Fitting a nanobody to a Clostridium endoflagellar protein

This site on a Clostridium endoflagellar protein asks a binder to handle oily side chains, charges and exposed backbone all at once. Methionine, valine and aromatic rings lie among lysines and glutamates, and covering the first group risks stripping water from the second. All structures and binding effects here are computed rather than measured, and they may be mistaken.

Target sequence: MIQLTGMNRESFTLNAEHIEKIEQVPESLITLVNGKKYIVIETPDEIIKRVKKYKSDIITLGIQGEFRK

Starting nanobody: QVQLQESGGGLVQAGGSLRLSCAASGSTFNVAVYGWYRQAPGKEREFVAGINRRGRTKYADSVKGRFTISRDNDTVYLQMNSLKPEDTAVYYCAALVYDPYDPGGVYEYWGQGTQVTVSS

Structure prediction before any mutation:
């Protein structure tokens, strides 16, 4: 899950693994694999950065869980 | 609910100009973005231009400098100058409207399209 901000400045979370497409129209527009669309204030580069951070955190937690056995 | 009706398409010589209009009606208060898309035969629909509520615009690289999107309340225009045969397509007006039940979510609404044909 990544946290994003709607145009009303309201925060919400989105499943990063379901993102199909990110466009600028001029708003940042996210299309999910199920066809739902979201407009956010974050730029496409900022969204991509958060997706990378999310994936990095998942990998780190998996490694930590393995060492805690 | 938003209804969109395009007009202004037609046949024009290369190098010519056309101005498309899109009249929006219904619950237009919640429209976040108006846009123009186009679809040529055998191709996928592609983004042409978009305009937000504050008047900020975005253009596809293929039309930048030749096309201008503008709005006057709920009427959206696409001024197309220096037209080329490759601009031949059906042009669609679109609206992205906020979903009141899903934060950040939008619905997309489409017009029926208007044909633009550019002859060489």
């Amino acid at each position: 899950m990544i946290q994003l901000t709607g145009m009303n400045r309201e925060s919400f979370t989105l499943n990063a693994e379901h993102i199909e497409k990110i466009e600028q129209v001029p708003e940042s527009l996210i299309t999910l694999v199920n066809g739902k669309k979201y407009i956010v204030i974050e730029t496409p580069d900022e969204i991509i950065k958060r997706v990378k951070k999310y994936k990095s955190d998942i990998i780190t937690l998996g490694i930590q869980g393995e060492f805690r056995k | 609910q938003v209804q969109l009706q395009e007009s202004g398409g037609g046949l024009v010589q290369a190098g010519g100009s056309l101005r498309l209009s899109c009249a929006a009606s219904g619950s237009t208060f919640n429209v976040a973005v108006y846009g123009w898309y186009r679809q040529a035969p055998g191709k996928e629909r592609e983004f042409v231009a978009g305009i937000n509520r504050r008047g900020r615009t975005k253009y596809a690289d293929s039309v930048k400098g030749r096309f201008t999107i503008s709005r006057d309340n709920d009427t959206v225009y696409l001024q197309m100058n220096s037209l080329k045969p490759e601009d031949t397509a059906v042009y669609y007006c679109a609206a992205l409207v906020y979903d009141p039940y899903d934060p950040g979510g939008v619905y997309e609404y489409w017009g029926q399209g208007t044909q633009v044909t550019v002859s060489s």

Numbering runs sequentially along each chain, without an antibody scheme. Substitutions are always in the nanobody, and each variant is compared with the parent sequence, the best design so far.

Variant 1. V33S, Y98N and V106S replace side chains that rest against target E27, M7, and K37 and I39, respectively. The predicted grip loosens sharply. S33 and S106 make new hydrogen bonds to the target backbone, and N98 still meets M7. Those bonds probably fail to repay the lost nonpolar surface, though no single substitution can be blamed.

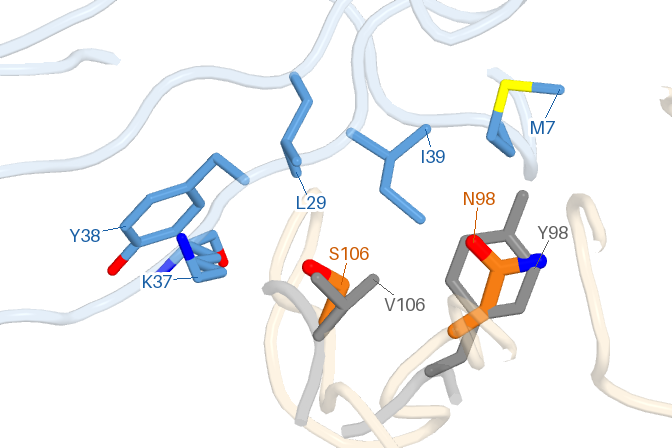
V106S and Y98N near target M7, K37 and I39, with old side chains gray, new ones orange and target residues blue. In every panel, a dashed line is a polar contact in that particular model; the description keeps to bonds found in a majority of the models.

Variant 2. G105M and E108G alter a CDR3 glycine that grazes target K37 and Y38 and a glutamate that leans on K37. The predicted affinity trails the parent's by a wide margin. The model cannot place this nanobody reliably, so there are no contacts to explain why.

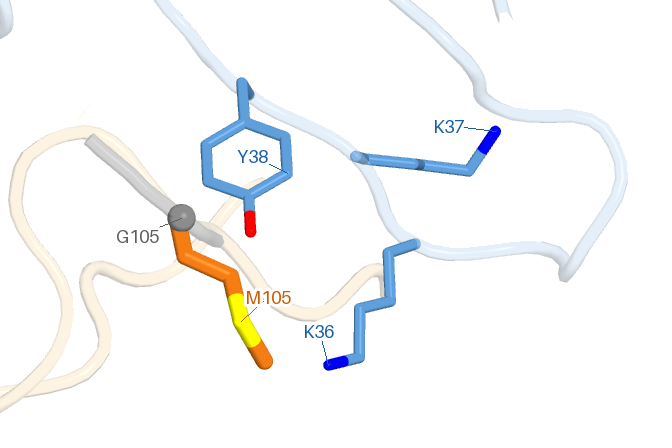
G105M beside target K36, K37 and Y38.

Variant 3. A32Y, D102G and G104A come together. A32 brushes target I39, D102 forms a salt bridge with target K36 and a hydrogen bond to Y38, and G104 bonds to the I39 backbone. The computed verdict is unfavorable. Y32 reaches target M7 and A104 reaches F12, but G102 holds nothing steadily. Losing the aspartate's interactions plausibly outweighs the gains.

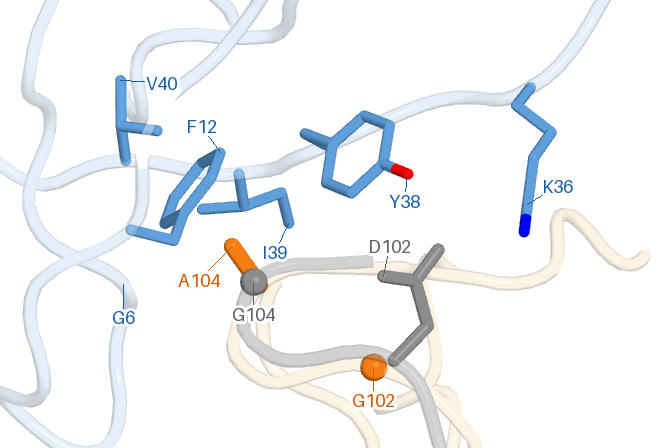
G104A and D102G with target F12, K36, Y38 and I39.

Variant 4. G104S alone adds a small side chain where the nanobody's backbone pairs with target I39. Modelled in complex, it seems no different as a binder, and the parent stays. The backbone bond survives and serine touches target F12, while D102 loses its packing against Y38. There appears to be room for serine, but no net reward.

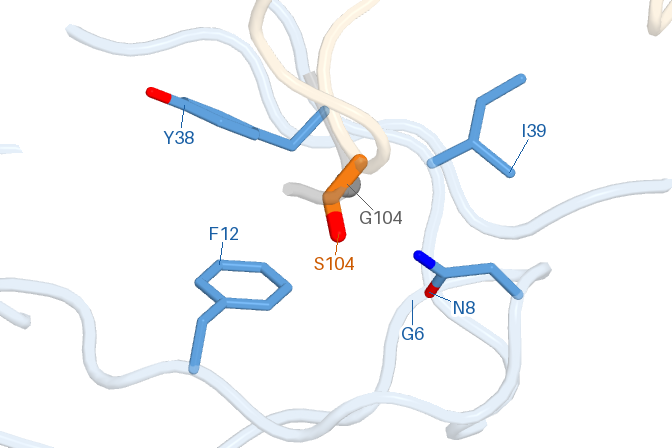
G104S near target F12, Y38 and I39.

Variant 5. Y98L swaps out a CDR3 ring that lies against target M7. Once it is in the sequence, predicted affinity is higher, and this becomes the parent. Leucine keeps the M7 contact, and nanobody P103 gains target F12, while V33 shifts from target E27 to P26 and L96 leaves I39. A compact aliphatic group may suit methionine while letting the loop settle differently.

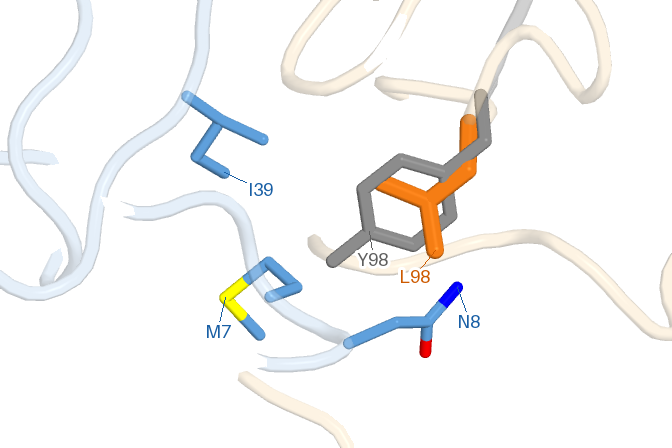
Y98L beside target M7, N8 and I39.

Variant 6. V33W, N52M and G104M touch all three sites at once: V33 sits on target V25 and P26, N52 meets P26 and hydrogen-bonds to E27, and G104 pairs with I39. Predicted affinity turns out far lower. No dependable complex emerges. Crowding and the loss of the asparagine's hydrogen bond are both possible causes.

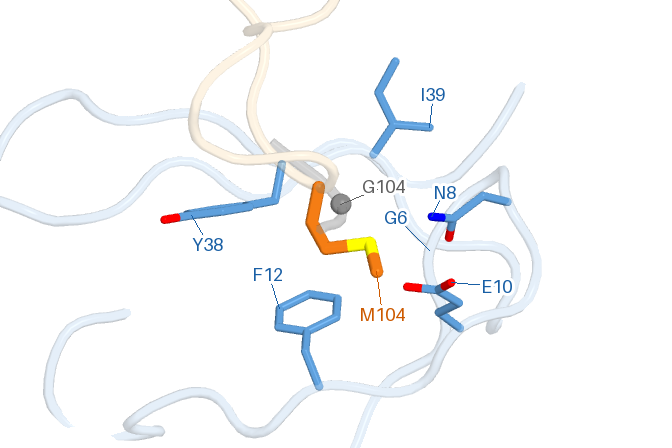
G104M among target E10, F12, Y38 and I39.

Variant 7. D102E lengthens the acid that engages target K36 and Y38, and G105R replaces the glycine skimming K37 and Y38. The modelled grip tightens, and both substitutions carry forward. E102 keeps the Y38 hydrogen bond but not the salt bridge, while R105 lies along K36 and Y38. Its added packing may outweigh having a positive charge so near the lysine.

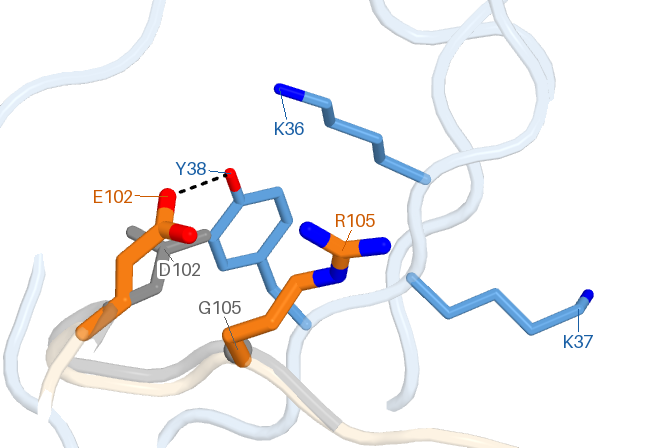
D102E and G105R facing target K36, K37 and Y38.

Variant 8. V31T changes a CDR1 residue with no lasting target contact. Its computed affinity roughly equals the parent's, so it is not adopted here. Threonine also stays clear of the target, which probably explains why a similarly shaped side chain matters so little.

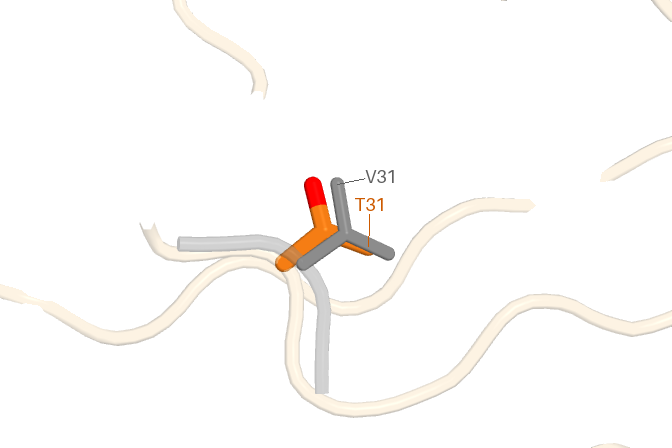
V31T, with no target residue close enough to draw.

Variant 9. K58N shortens a CDR2 lysine spanning target Q24, V25 and P26, and R105G removes the arginine lying on K36 and Y38. The predicted verdict is unfavorable. N58 bonds to the Q24 backbone but gives up V25, and G105 makes only glancing contact. Nanobody E102 and E108 gain salt bridges to target K36 and K37, respectively, which suggests that charge pairing here cannot replace lost packing.

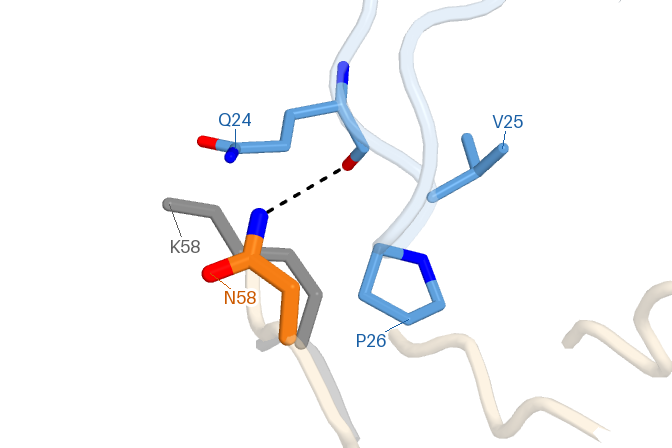
K58N beside target Q24, V25 and P26.

Variant 10. V33I, L98R and R105L change residues touching target V25 and E27, M7, and K36 and Y38, respectively. In the model, binding seems about the same, and the parent stands. I33 covers V25 and P26, R98 trades M7 for a hydrogen bond to target N8, and L105 retains both of the arginine's partners. Position 105 may therefore need packing surface more than charge.

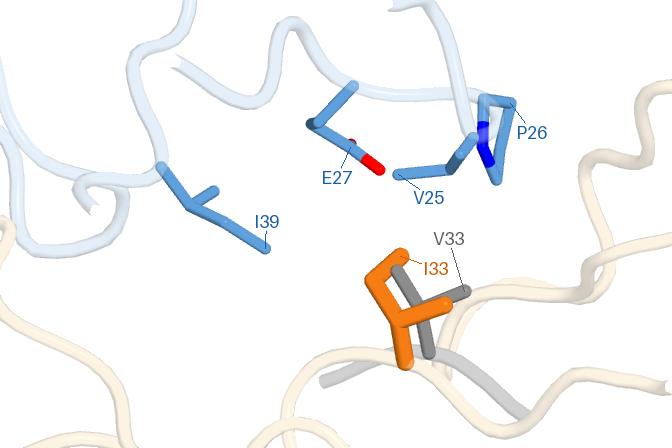
V33I near target V25, P26 and E27.

Variant 11. G50R, P103Y and G104I enlarge a glycine at the fringe of target V25 and P26, a proline against E10 and F12, and the glycine paired with I39. With these in place, expected affinity is much lower. The complex is too uncertain to interpret, although such bulk could obstruct a close approach or reshape CDR3.

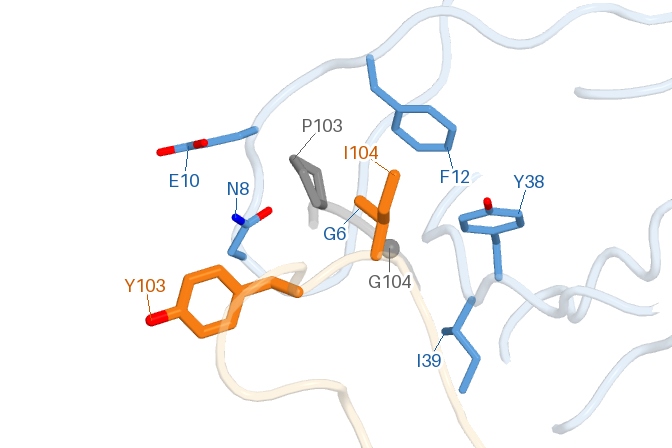
G104I and P103Y near target E10, F12 and I39.

Variant 12. V33I, K58R and L98R alter the contacts with target V25 and E27, Q24 through P26, and M7, respectively. Computed affinity turns out essentially unchanged, leaving the parent in place. R58 hydrogen-bonds to Q24 and keeps P26 but loses V25, while I33 and R98 behave as in variant 10. These look like even exchanges.

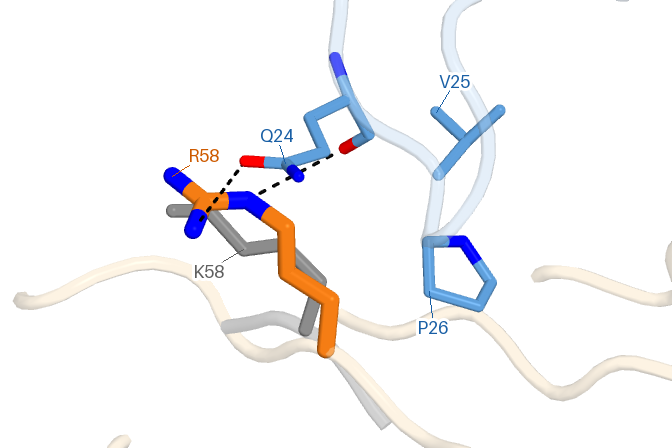
K58R alongside target Q24, V25 and P26.

Variant 13. V31T, L96I and E108Q change the noncontacting valine, a leucine against target L29 and I39, and the glutamate on K37. The predicted grip tightens, making this the new parent. I96 now meets target V25 and L29, Q108 stays on K37, and nanobody A32 takes over the M7 contact from L98. Since V31T alone was neutral, a better nonpolar fit at 96 or the neutral amide at 108 is the likelier cause.

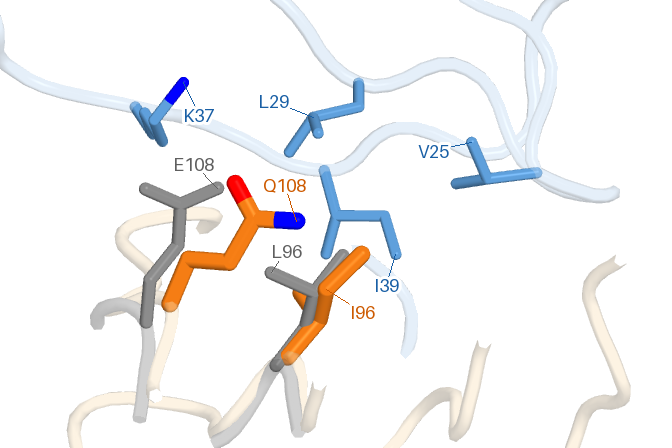
L96I and E108Q with target V25, L29, K37 and I39.

Variant 14. A32M and E102Q modify the alanine on target M7 and the glutamate bonded to Y38. The modelled affinity falls short of the parent's. M32 still touches M7, but Q102 has no stable partner. As in variant 3, losing the acid may be the cost, although both variants also enlarge position 32.

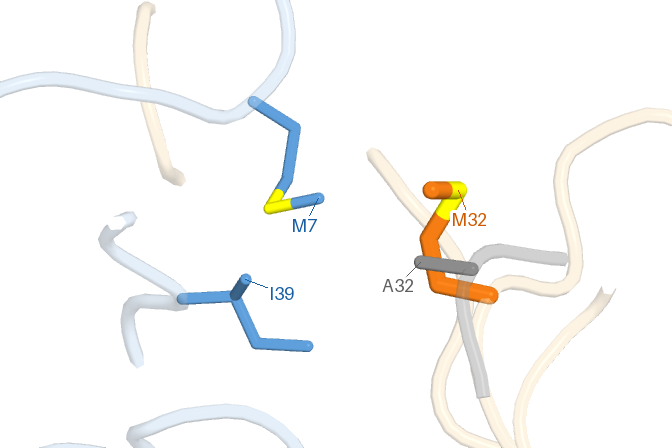
A32M next to target M7 and I39.

Variant 15. T57F, I96M and R105E replace a threonine just reaching target P26, the isoleucine on V25 and L29, and the arginine on K36 and Y38. The computed verdict goes against the variant. F57 adds little, M96 exchanges V25 for I39, and E105 touches Y38 without pairing with K36. Nanobody E102 also loses Y38, perhaps because the nearby acids repel each other.

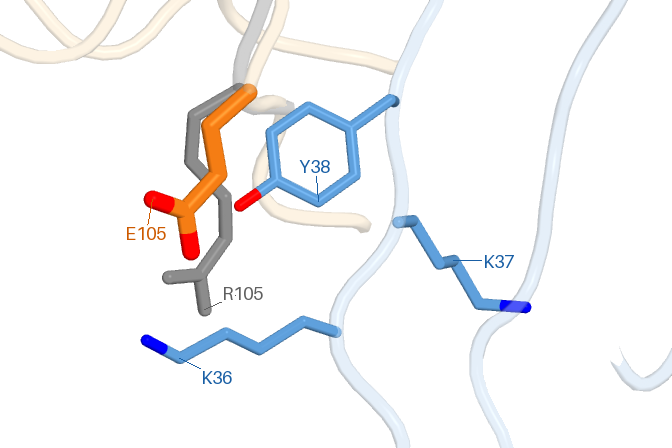
R105E near target K36, K37 and Y38.

Variant 16. G104S and V106L change residues whose backbones pair with target I39 and K37; the valine also nestles against K37, Y38 and I39. The variant is predicted to be a far weaker binder, and it has no trustworthy placement. G104S was harmless in an earlier parent, so suspicion falls on leucine, which may fit this strand pairing less well than β-branched valine.

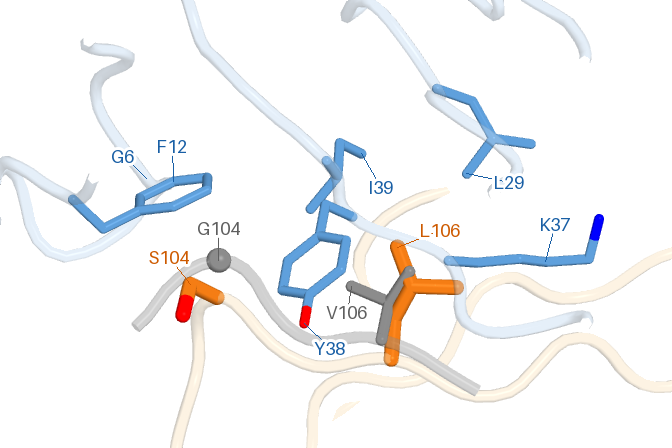
V106L and G104S along target K37, Y38 and I39.

The best design is variant 13, carrying V31T, L96I, Y98L, D102E, G105R and E108Q. It is predicted to bind far better than the start, with a confidently modelled interface.

Final sequence: QVQLQESGGGLVQAGGSLRLSCAASGSTFNTAVYGWYRQAPGKEREFVAGINRRGRTKYADSVKGRFTISRDNDTVYLQMNSLKPEDTAVYYCAAIVLDPYEPGRVYQYWGQGTQVTVSS

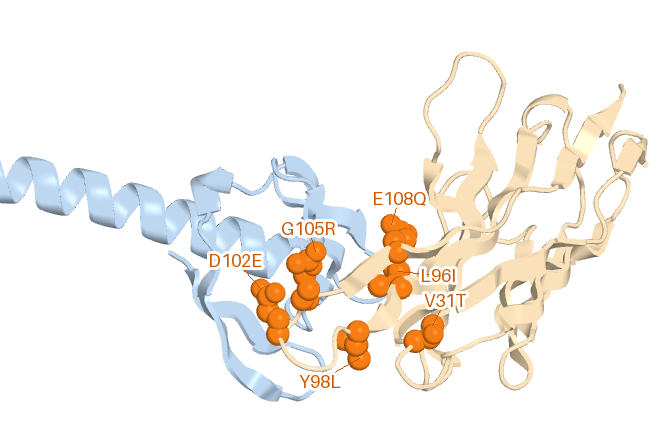
The final complex, with the target pale blue, the nanobody pale orange and the side chains that differ from the start as orange spheres.

The predictions favor a binder that pairs its backbone with target K37 and I39, using glycine or serine at 104 and valine at 106. Around that pairing, they favor P103 against target E10 and F12, an acid at 102 bonding to Y38, and arginine or possibly leucine at 105 covering K36 and Y38. Glutamine suffices at 108 beside target K37.

Target V25, P26 and L29 are best served in these models by modest aliphatic groups at 33 and 96, supported by nanobody F47, N52 bonding to target E27, and a long basic side chain at 58. Near target M7, leucine is preferred to tyrosine at 98, and alanine is enough at 32. The predictions discourage bulk at 104, replacing V106, removing the acid at 102 and sacrificing packing for salt bridges, though these warnings rest on variants with several substitutions at once.